# Substitutions in a Minibinder Against a Bacterial DUF3782 Domain-Containing Protein

Target, a bacterial DUF3782 domain-containing protein: MEVVSSSVRVSKEGKHLEIDVLAYTNGELNTAYIVEVKSHAREESITQLKSILQRFRSFFSEHKDKKLYGILASVDLSNELREKILQEGFYVARIHDQVFELDIPDNFQPRPY

Starting minibinder: SLKKRIIRILKRKAKAAIRKFEKAEKKEKKGGKKGKKKYDKKLKKAFKKLIALYLMVFLLERQAQ

This is the structural model for those sequences.
């Protein structure tokens, strides 16, 4: 079973988590993708996404056994920042001549959380 | 097939979102700081929809393996 939700907001014990897009499967892959969307990605965007990934399981106990991957989607993205996002193990999603797609170089190894 | 039809619709919606992005960018120049804020909000909303649709196709393709 595959689920995709946008604008996910969860509150638990006075703490809040907000996810721009959450996608997951409960099948054999047992994986979730957490997406943050920026018009202008910055280094702090990376820190924000890491924080969301680290906190995710505490808000979603039904997903505690899943592998978690981060995706940072941005319109404006310098090549320098793109490399930093990939080095952190996050997928990059871009808008250029194509509407959007994952920017996956041949040597990219996404980091599971 | 139904899957190919869904993908074609997603690509067309994505092209429309890019056109709206370009129009919002032109209005941003007229609107100054408030125009930039409205542009960012519209961009984020359009991206969320497109990314959600893209990821649905991505997950369906992985399940078919």

All structures and binding effects described here were inferred by computation, and none was observed experimentally.

## Step 1: K48N+L50F+Q63K

The variant K48N+L50F+Q63K, altered in the binder's second helix, was expected to be a weaker binder than the starting design. Neither sequence could be placed reliably on the target, so no contact explained the difference. The starting design remained the parent sequence.

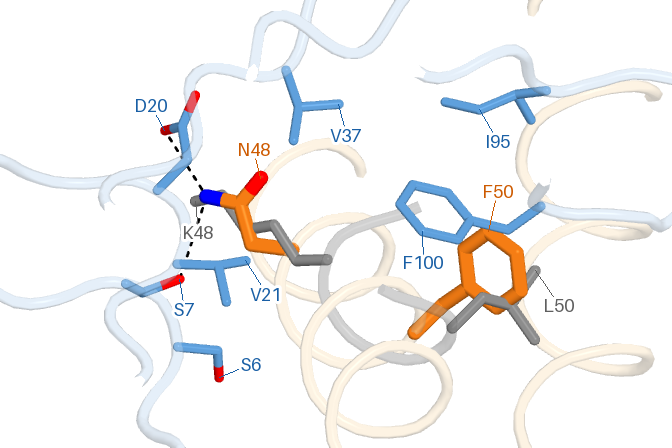
K48N and L50F are shown with target Ser7, Asp20, Ile95 and Phe100, with old side chains in gray, new ones in orange and target residues in blue. Throughout, dashed lines are the polar contacts of just the one model drawn; the discussion ignores those that don't recur across predictions.

## Step 2: K44R

K44R, in the second helix, was expected to give a stronger binder and was carried forward. With Lys44 the binder had no well-defined position, whereas Arg44 formed a salt bridge with target Asp20 and a hydrogen bond to the backbone of target Val37.

Both side chains are positive, so charge alone could not account for the gain. Arginine's flat guanidinium group donates hydrogen bonds in several directions, which probably let it engage a carboxylate on one strand and the backbone of another at once.

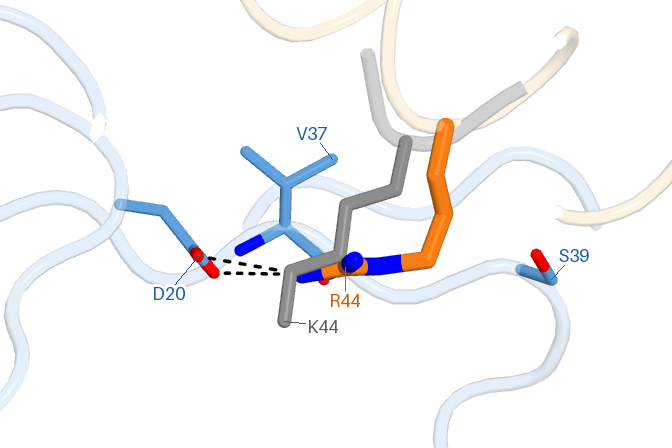
K44R is shown with target Asp20, Val37 and Ser39.

## Step 3: F47L+K48R+Y54H

With F47L+K48R+Y54H, a weaker binder was expected, and the parent sequence was kept. In its second helix, Phe47 had rested on a largely nonpolar target patch including Val37, Ala73, Val75, Ile95 and Phe100. Binder Lys48 had made a hydrogen bond to target Ser7 and a salt bridge with Asp20, while binder Tyr54 lay against target Phe100 and Leu102. The variant had no dependable placement, and the loss could not be assigned to any one substitution.

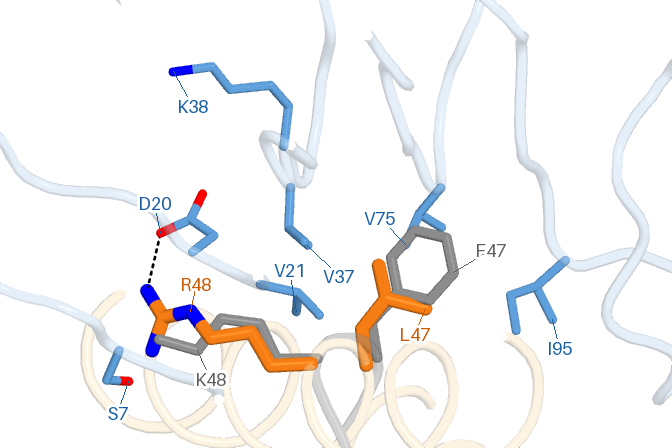
F47L and K48R are shown with target Ser7, Asp20, Val37, Val75 and Ile95.

## Step 4: F21Q+R44Y+K48Y

F21Q+R44Y+K48Y was expected to be a much weaker binder and was discarded. Phe21, in the binder's first helix, had touched target Val75 and Ile95, a surface poorly matched to a polar glutamine. The two tyrosines removed both positive charges paired with target Asp20. Either change might explain why no convincing complex emerged.

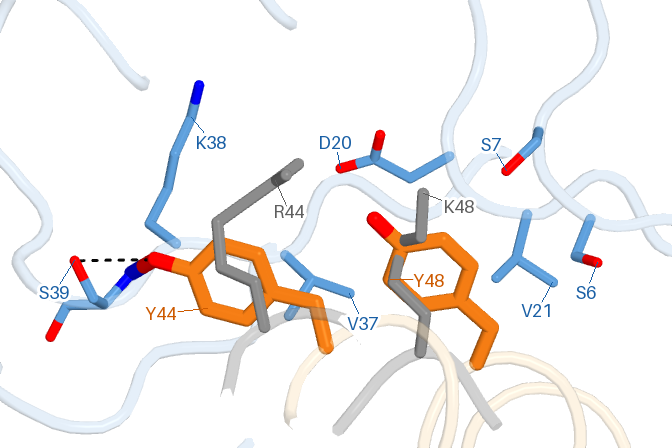
R44Y and K48Y appear beside target Ser7, Asp20 and Val37.

## Step 5: E22Y+R44P+R62S

The combination E22Y+R44P+R62S was expected to be a far weaker binder than the parent sequence, which stood. Binder Glu22 had contacted target Gln98, and binder Arg62 had touched target Leu29 and hydrogen-bonded to Tyr33. The variant's position on the target was uncertain. Proline was a plausible cause, since it cannot reproduce the polar bonds of binder Arg44 and tends to disrupt a helix, but it was not tested alone.

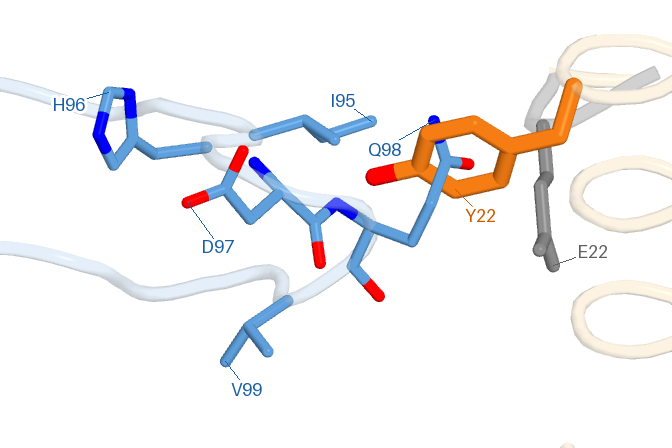
E22Y, laid onto the earlier design's pose, is shown with target Ile95, Asp97 and Gln98.

## Step 6: I18Y+R44L+L55F

A much weaker binder was expected from I18Y+R44L+L55F, which was set aside. Binder Ile18 had leaned on target Gln98 from the first helix, and binder Leu55 on target Ala23 and Ile71 from the second. No reliable contacts could be assigned to the variant. Leucine at binder position 44 offered neither charge nor side-chain hydrogen bonds, although the two bulky rings may also have contributed.

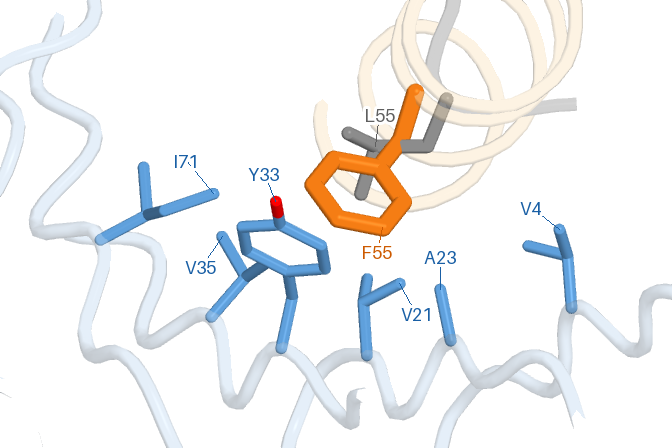
L55F is shown with target Val4, Ala23, Tyr33 and Ile71.

## Step 7: L59F

On its own, L59F was expected to produce a far weaker binder, so the parent sequence was unchanged. Leu59, late in the binder's second helix, had fitted against target Glu2, Ala23, Tyr24 and Tyr33. With phenylalanine, the binder no longer settled into a clear position. Both residues are hydrophobic, which suggested that the ring's size or shape was hard to accommodate in this particular sequence.

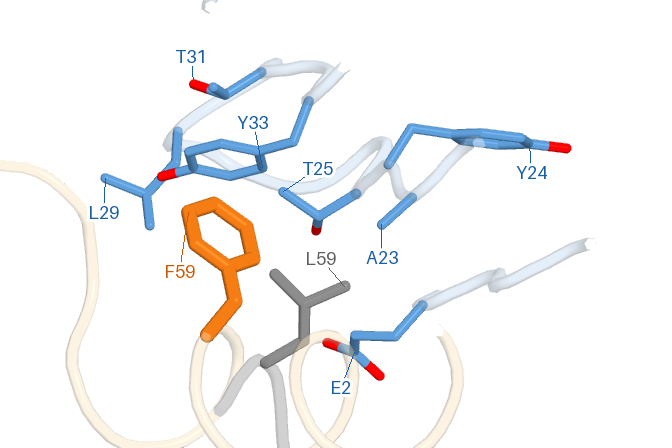
L59F, superimposed on the earlier design's pose, is shown with target Glu2, Ala23, Tyr24 and Tyr33.

## Step 8: Y54N+L59K

Y54N+L59K was expected to be a much weaker binder and was not retained. Asparagine removed the ring that had covered target Phe100 and Leu102, while lysine put a charge where leucine had met target Ala23 and Tyr33. The variant lacked a well-defined binding mode, plausibly because the second helix had lost nonpolar surface.

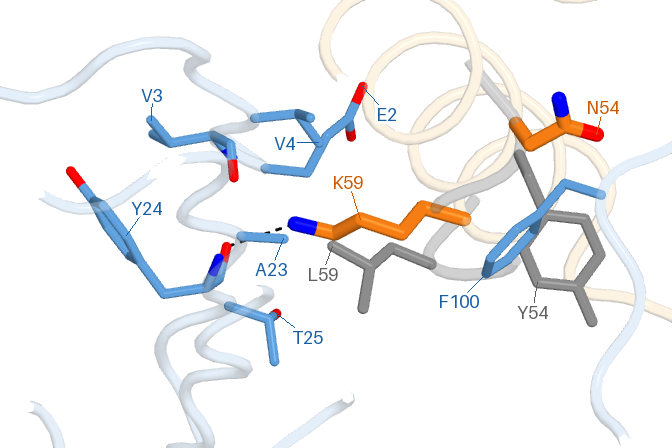
Y54N and L59K appear with target Glu2, Ala23, Tyr24 and Phe100.

## Step 9: F21M+A52I+F58V

For F21M+A52I+F58V, the expectation was a far weaker binder, and the parent sequence stayed. Binder Phe21 had contacted target Val75 and Ile95, and binder Phe58 had contacted target Tyr33. Binder Ala52 had only grazed target Val4 and Val21. Without a trustworthy model of the new complex, the loss of two rings could not be separated from the added bulk at position 52.

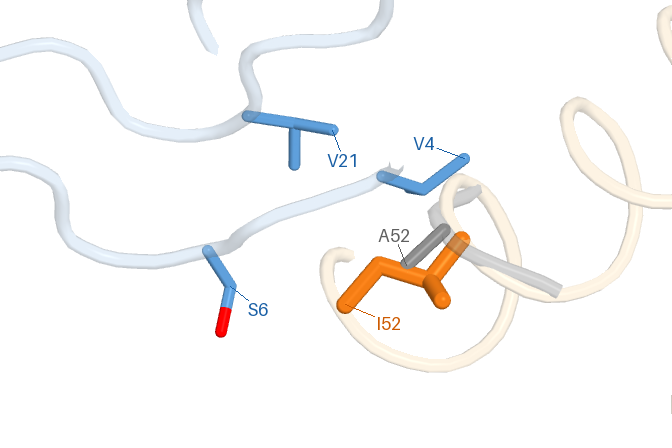
A52I is shown with target Val4, Ser6 and Val21.

## Step 10: L43I+I51V+A52V

L43I+I51V+A52V was expected to be a stronger binder and became the parent sequence. All three sites lay on the second helix. Ile43 kept leucine's contact with target Val75. Val51 still met target Phe100 but touched Val21 in place of Val35, and binder Val52 rested against target Val4 and Val21, which alanine had scarcely reached.

Elsewhere, binder Leu55 gained target Val4, and binder Lys48 gained target Val21 but lost its salt bridge with Asp20. Binder Glu22 drew back from target Gln98. Redistributing a little bulk may have improved the fit to the target's valine-rich strands, although no single substitution could be credited.

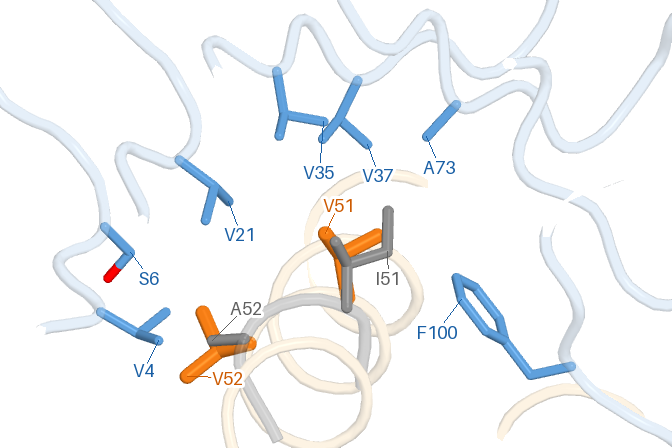
I51V and A52V are shown with target Val4, Val21, Val35 and Phe100.

## Step 11: V51F

The single substitution V51F was expected to make a much weaker binder and was dropped. Binder Val51 had sat against target Val21 and Phe100 in the middle of the interface, and the variant could not be positioned with confidence. Since both isoleucine and valine had been accommodated, the site probably had room for a branched aliphatic group but too little for a phenyl ring.

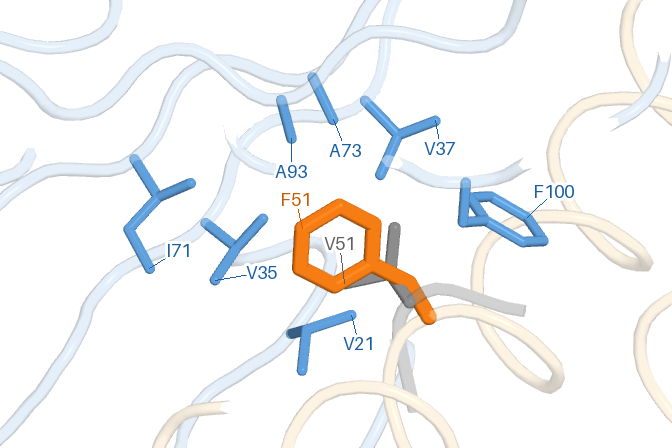
V51F is shown among target Val21, Val35, Ala73 and Phe100.

## Step 12: E22Q+K48Y+Q63M

E22Q+K48Y+Q63M was expected to be a far weaker binder, leaving the parent sequence in place. Binder Glu22 had only brushed target Gln98, and binder Gln63 had touched target Glu2. Binder Lys48 had more to lose, with a hydrogen bond to target Ser7 and packing against Asp20, Val21 and Val37. Its replacement was thus a reasonable, though unproven, explanation for the variant's uncertain placement.

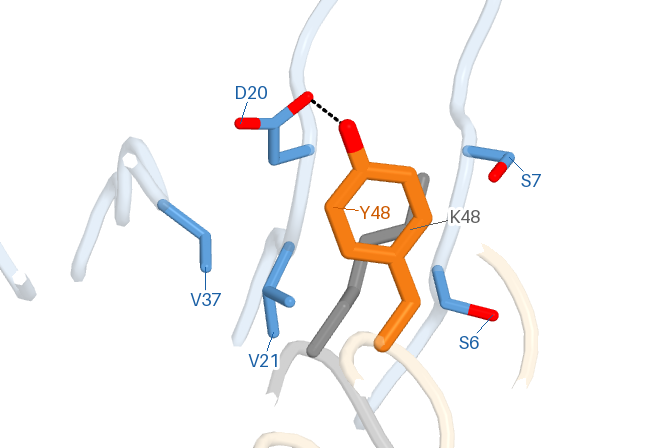
K48Y appears with target Ser7, Asp20, Val21 and Val37.

## Step 13: R44I+K48N

The pair R44I+K48N was expected to yield a much weaker binder and was not adopted. It removed the two long, positive side chains that had reached target Asp20, Ser7 and the Val37 backbone, and no clear binding mode remained. Isoleucine's side chain cannot form hydrogen bonds, and asparagine is short and neutral, so this region appeared to favor reach combined with positive charge.

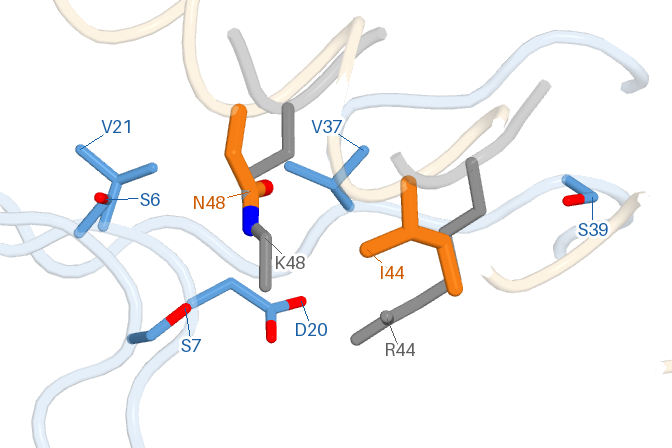
R44I and K48N are shown with target Ser7, Asp20 and Val37.

## Step 14: Y54F

Y54F was expected to be about as strong a binder as the parent sequence, which kept its tyrosine. Phenylalanine lay against target Phe100 and Leu102 just as tyrosine had, and binder Glu22 regained contact with target Gln98. The hydroxyl group therefore seemed dispensable, with the six-membered ring supplying the useful packing.

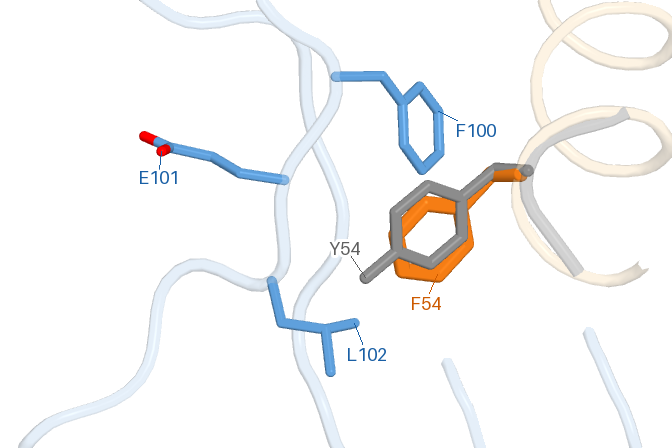
Y54F is shown beside target Phe100, Glu101 and Leu102.

## Step 15: G35N+F47L+L59F

A stronger binder was expected from G35N+F47L+L59F, and all three substitutions entered the parent sequence. Position 35, in the binder's loop, made no persistent target contact before or after. Leu47 kept target Val37, Ser74 and Ile95 from the larger patch that phenylalanine had covered. Binder Phe59 retained target Glu2, Ala23 and Tyr24 and exchanged Tyr33 for Val4.

Binder Phe58 and Arg62 also lost their interactions with target Tyr33, binder Lys48 lost target Val21, and binder Glu25 approached the like-charged target Asp76. These contacts did not readily explain the gain. L59F had been strongly unfavorable alone in step 7, and F47L had belonged to an unfavorable set in step 3. The smaller residue at 47, the altered loop or the substitutions of step 10 may have let the helix accommodate the ring at 59.

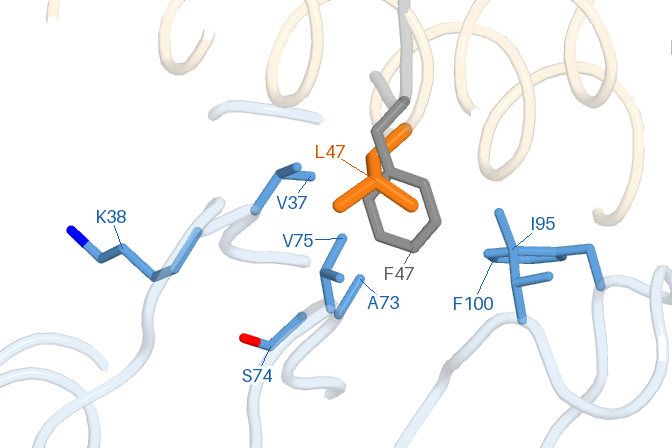
F47L is shown with target Val37, Ser74, Ile95 and Phe100.

## Step 16: L55F

L55F was expected to give a weaker binder, and leucine was retained. Whereas binder Leu55 had touched target Val4, phenylalanine also reached Ala23, Tyr33 and Ile71, and binder Ile18 gained target Gln98. However, binder Tyr54, Met56 and Arg62 lost their respective contacts with target Leu102, Val4 and Leu29. The larger ring apparently improved its own packing at the expense of its neighbors along the helix.

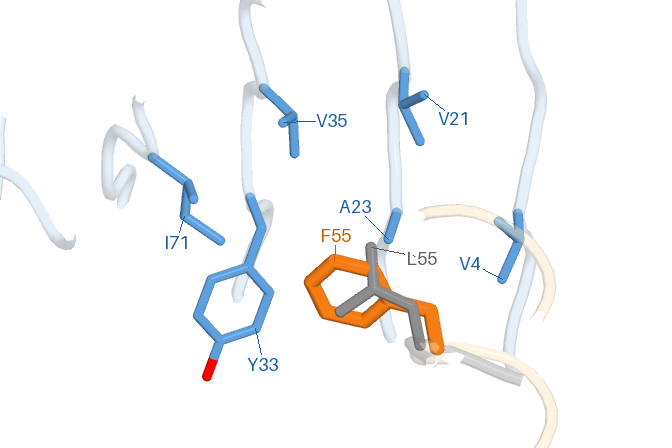
L55F appears with target Val4, Ala23, Tyr33 and Ile71.

## Step 17: F21I+Q63R

F21I+Q63R was expected to be a stronger binder and was carried forward. Binder Ile21 preserved phenylalanine's contacts with target Val75 and Ile95. Near the end of the second helix, Arg63 formed a salt bridge with target Glu2, where glutamine had made a hydrogen bond.

Binder Ile18 gained target Ile95 and Gln98, and binder Ile43 gained target Val75, while binder Leu47 lost target Ile95. Binder Glu25 no longer lay close to target Asp76. Better charge pairing and repacking around the first helix could each have helped, but their effects were not separated.

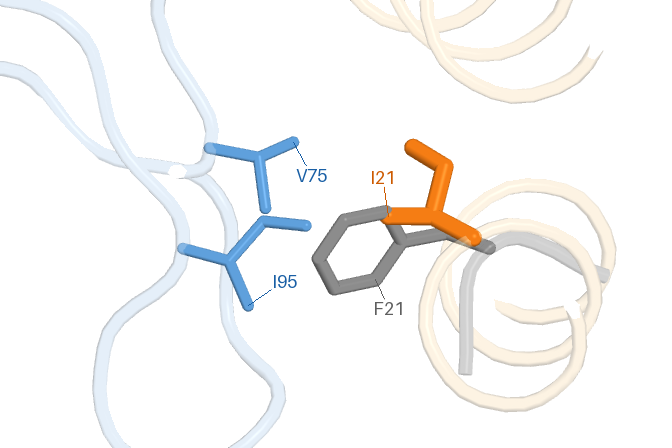
F21I is shown with target Val75 and Ile95.

## The resulting design

The best design combined K44R, L43I+I51V+A52V, G35N+F47L+L59F and F21I+Q63R. It was expected to be a far stronger binder than the starting design, and its interface was predicted with confidence.

Final sequence: SLKKRIIRILKRKAKAAIRKIEKAEKKEKKGGKKNKKKYDKKIRKALKKLVVLYLMVFFLERRAQ

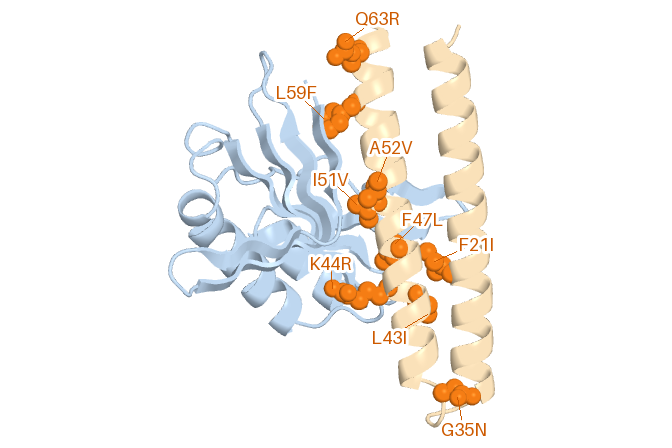
The whole final complex is shown with the target in pale blue, the binder in pale orange and side chains that differ from the start as orange spheres.

## What the predictions favored

The predictions favored a helix laid against the target's nonpolar strands and anchored by positive side chains. The clearest preference was for binder Arg44, joining target Asp20 to the Val37 backbone. In the final model, binder Lys48 engaged target Ser7 and Asp20, and binder Arg63 paired with target Glu2. Binder Glu28, Lys36 and Asp40 hydrogen-bonded to target His40 but were never varied.

Between the charged anchors, moderately sized aliphatic residues were favored at binder positions 47, 51, 52 and 55, facing target Val4, Val21, Val37 and Phe100. Tyrosine and phenylalanine served about equally at binder position 54, and isoleucines at 18, 21 and 43 covered the target patch around Val75 and Ile95.

The predictions disfavored phenylalanine at binder positions 51 and 55, every combination that replaced Arg44 or Lys48, and polar replacements made together at 54 and 59. Phenylalanine at 59 was accepted only alongside other changes, so added bulk was best judged by the fit of the whole helix.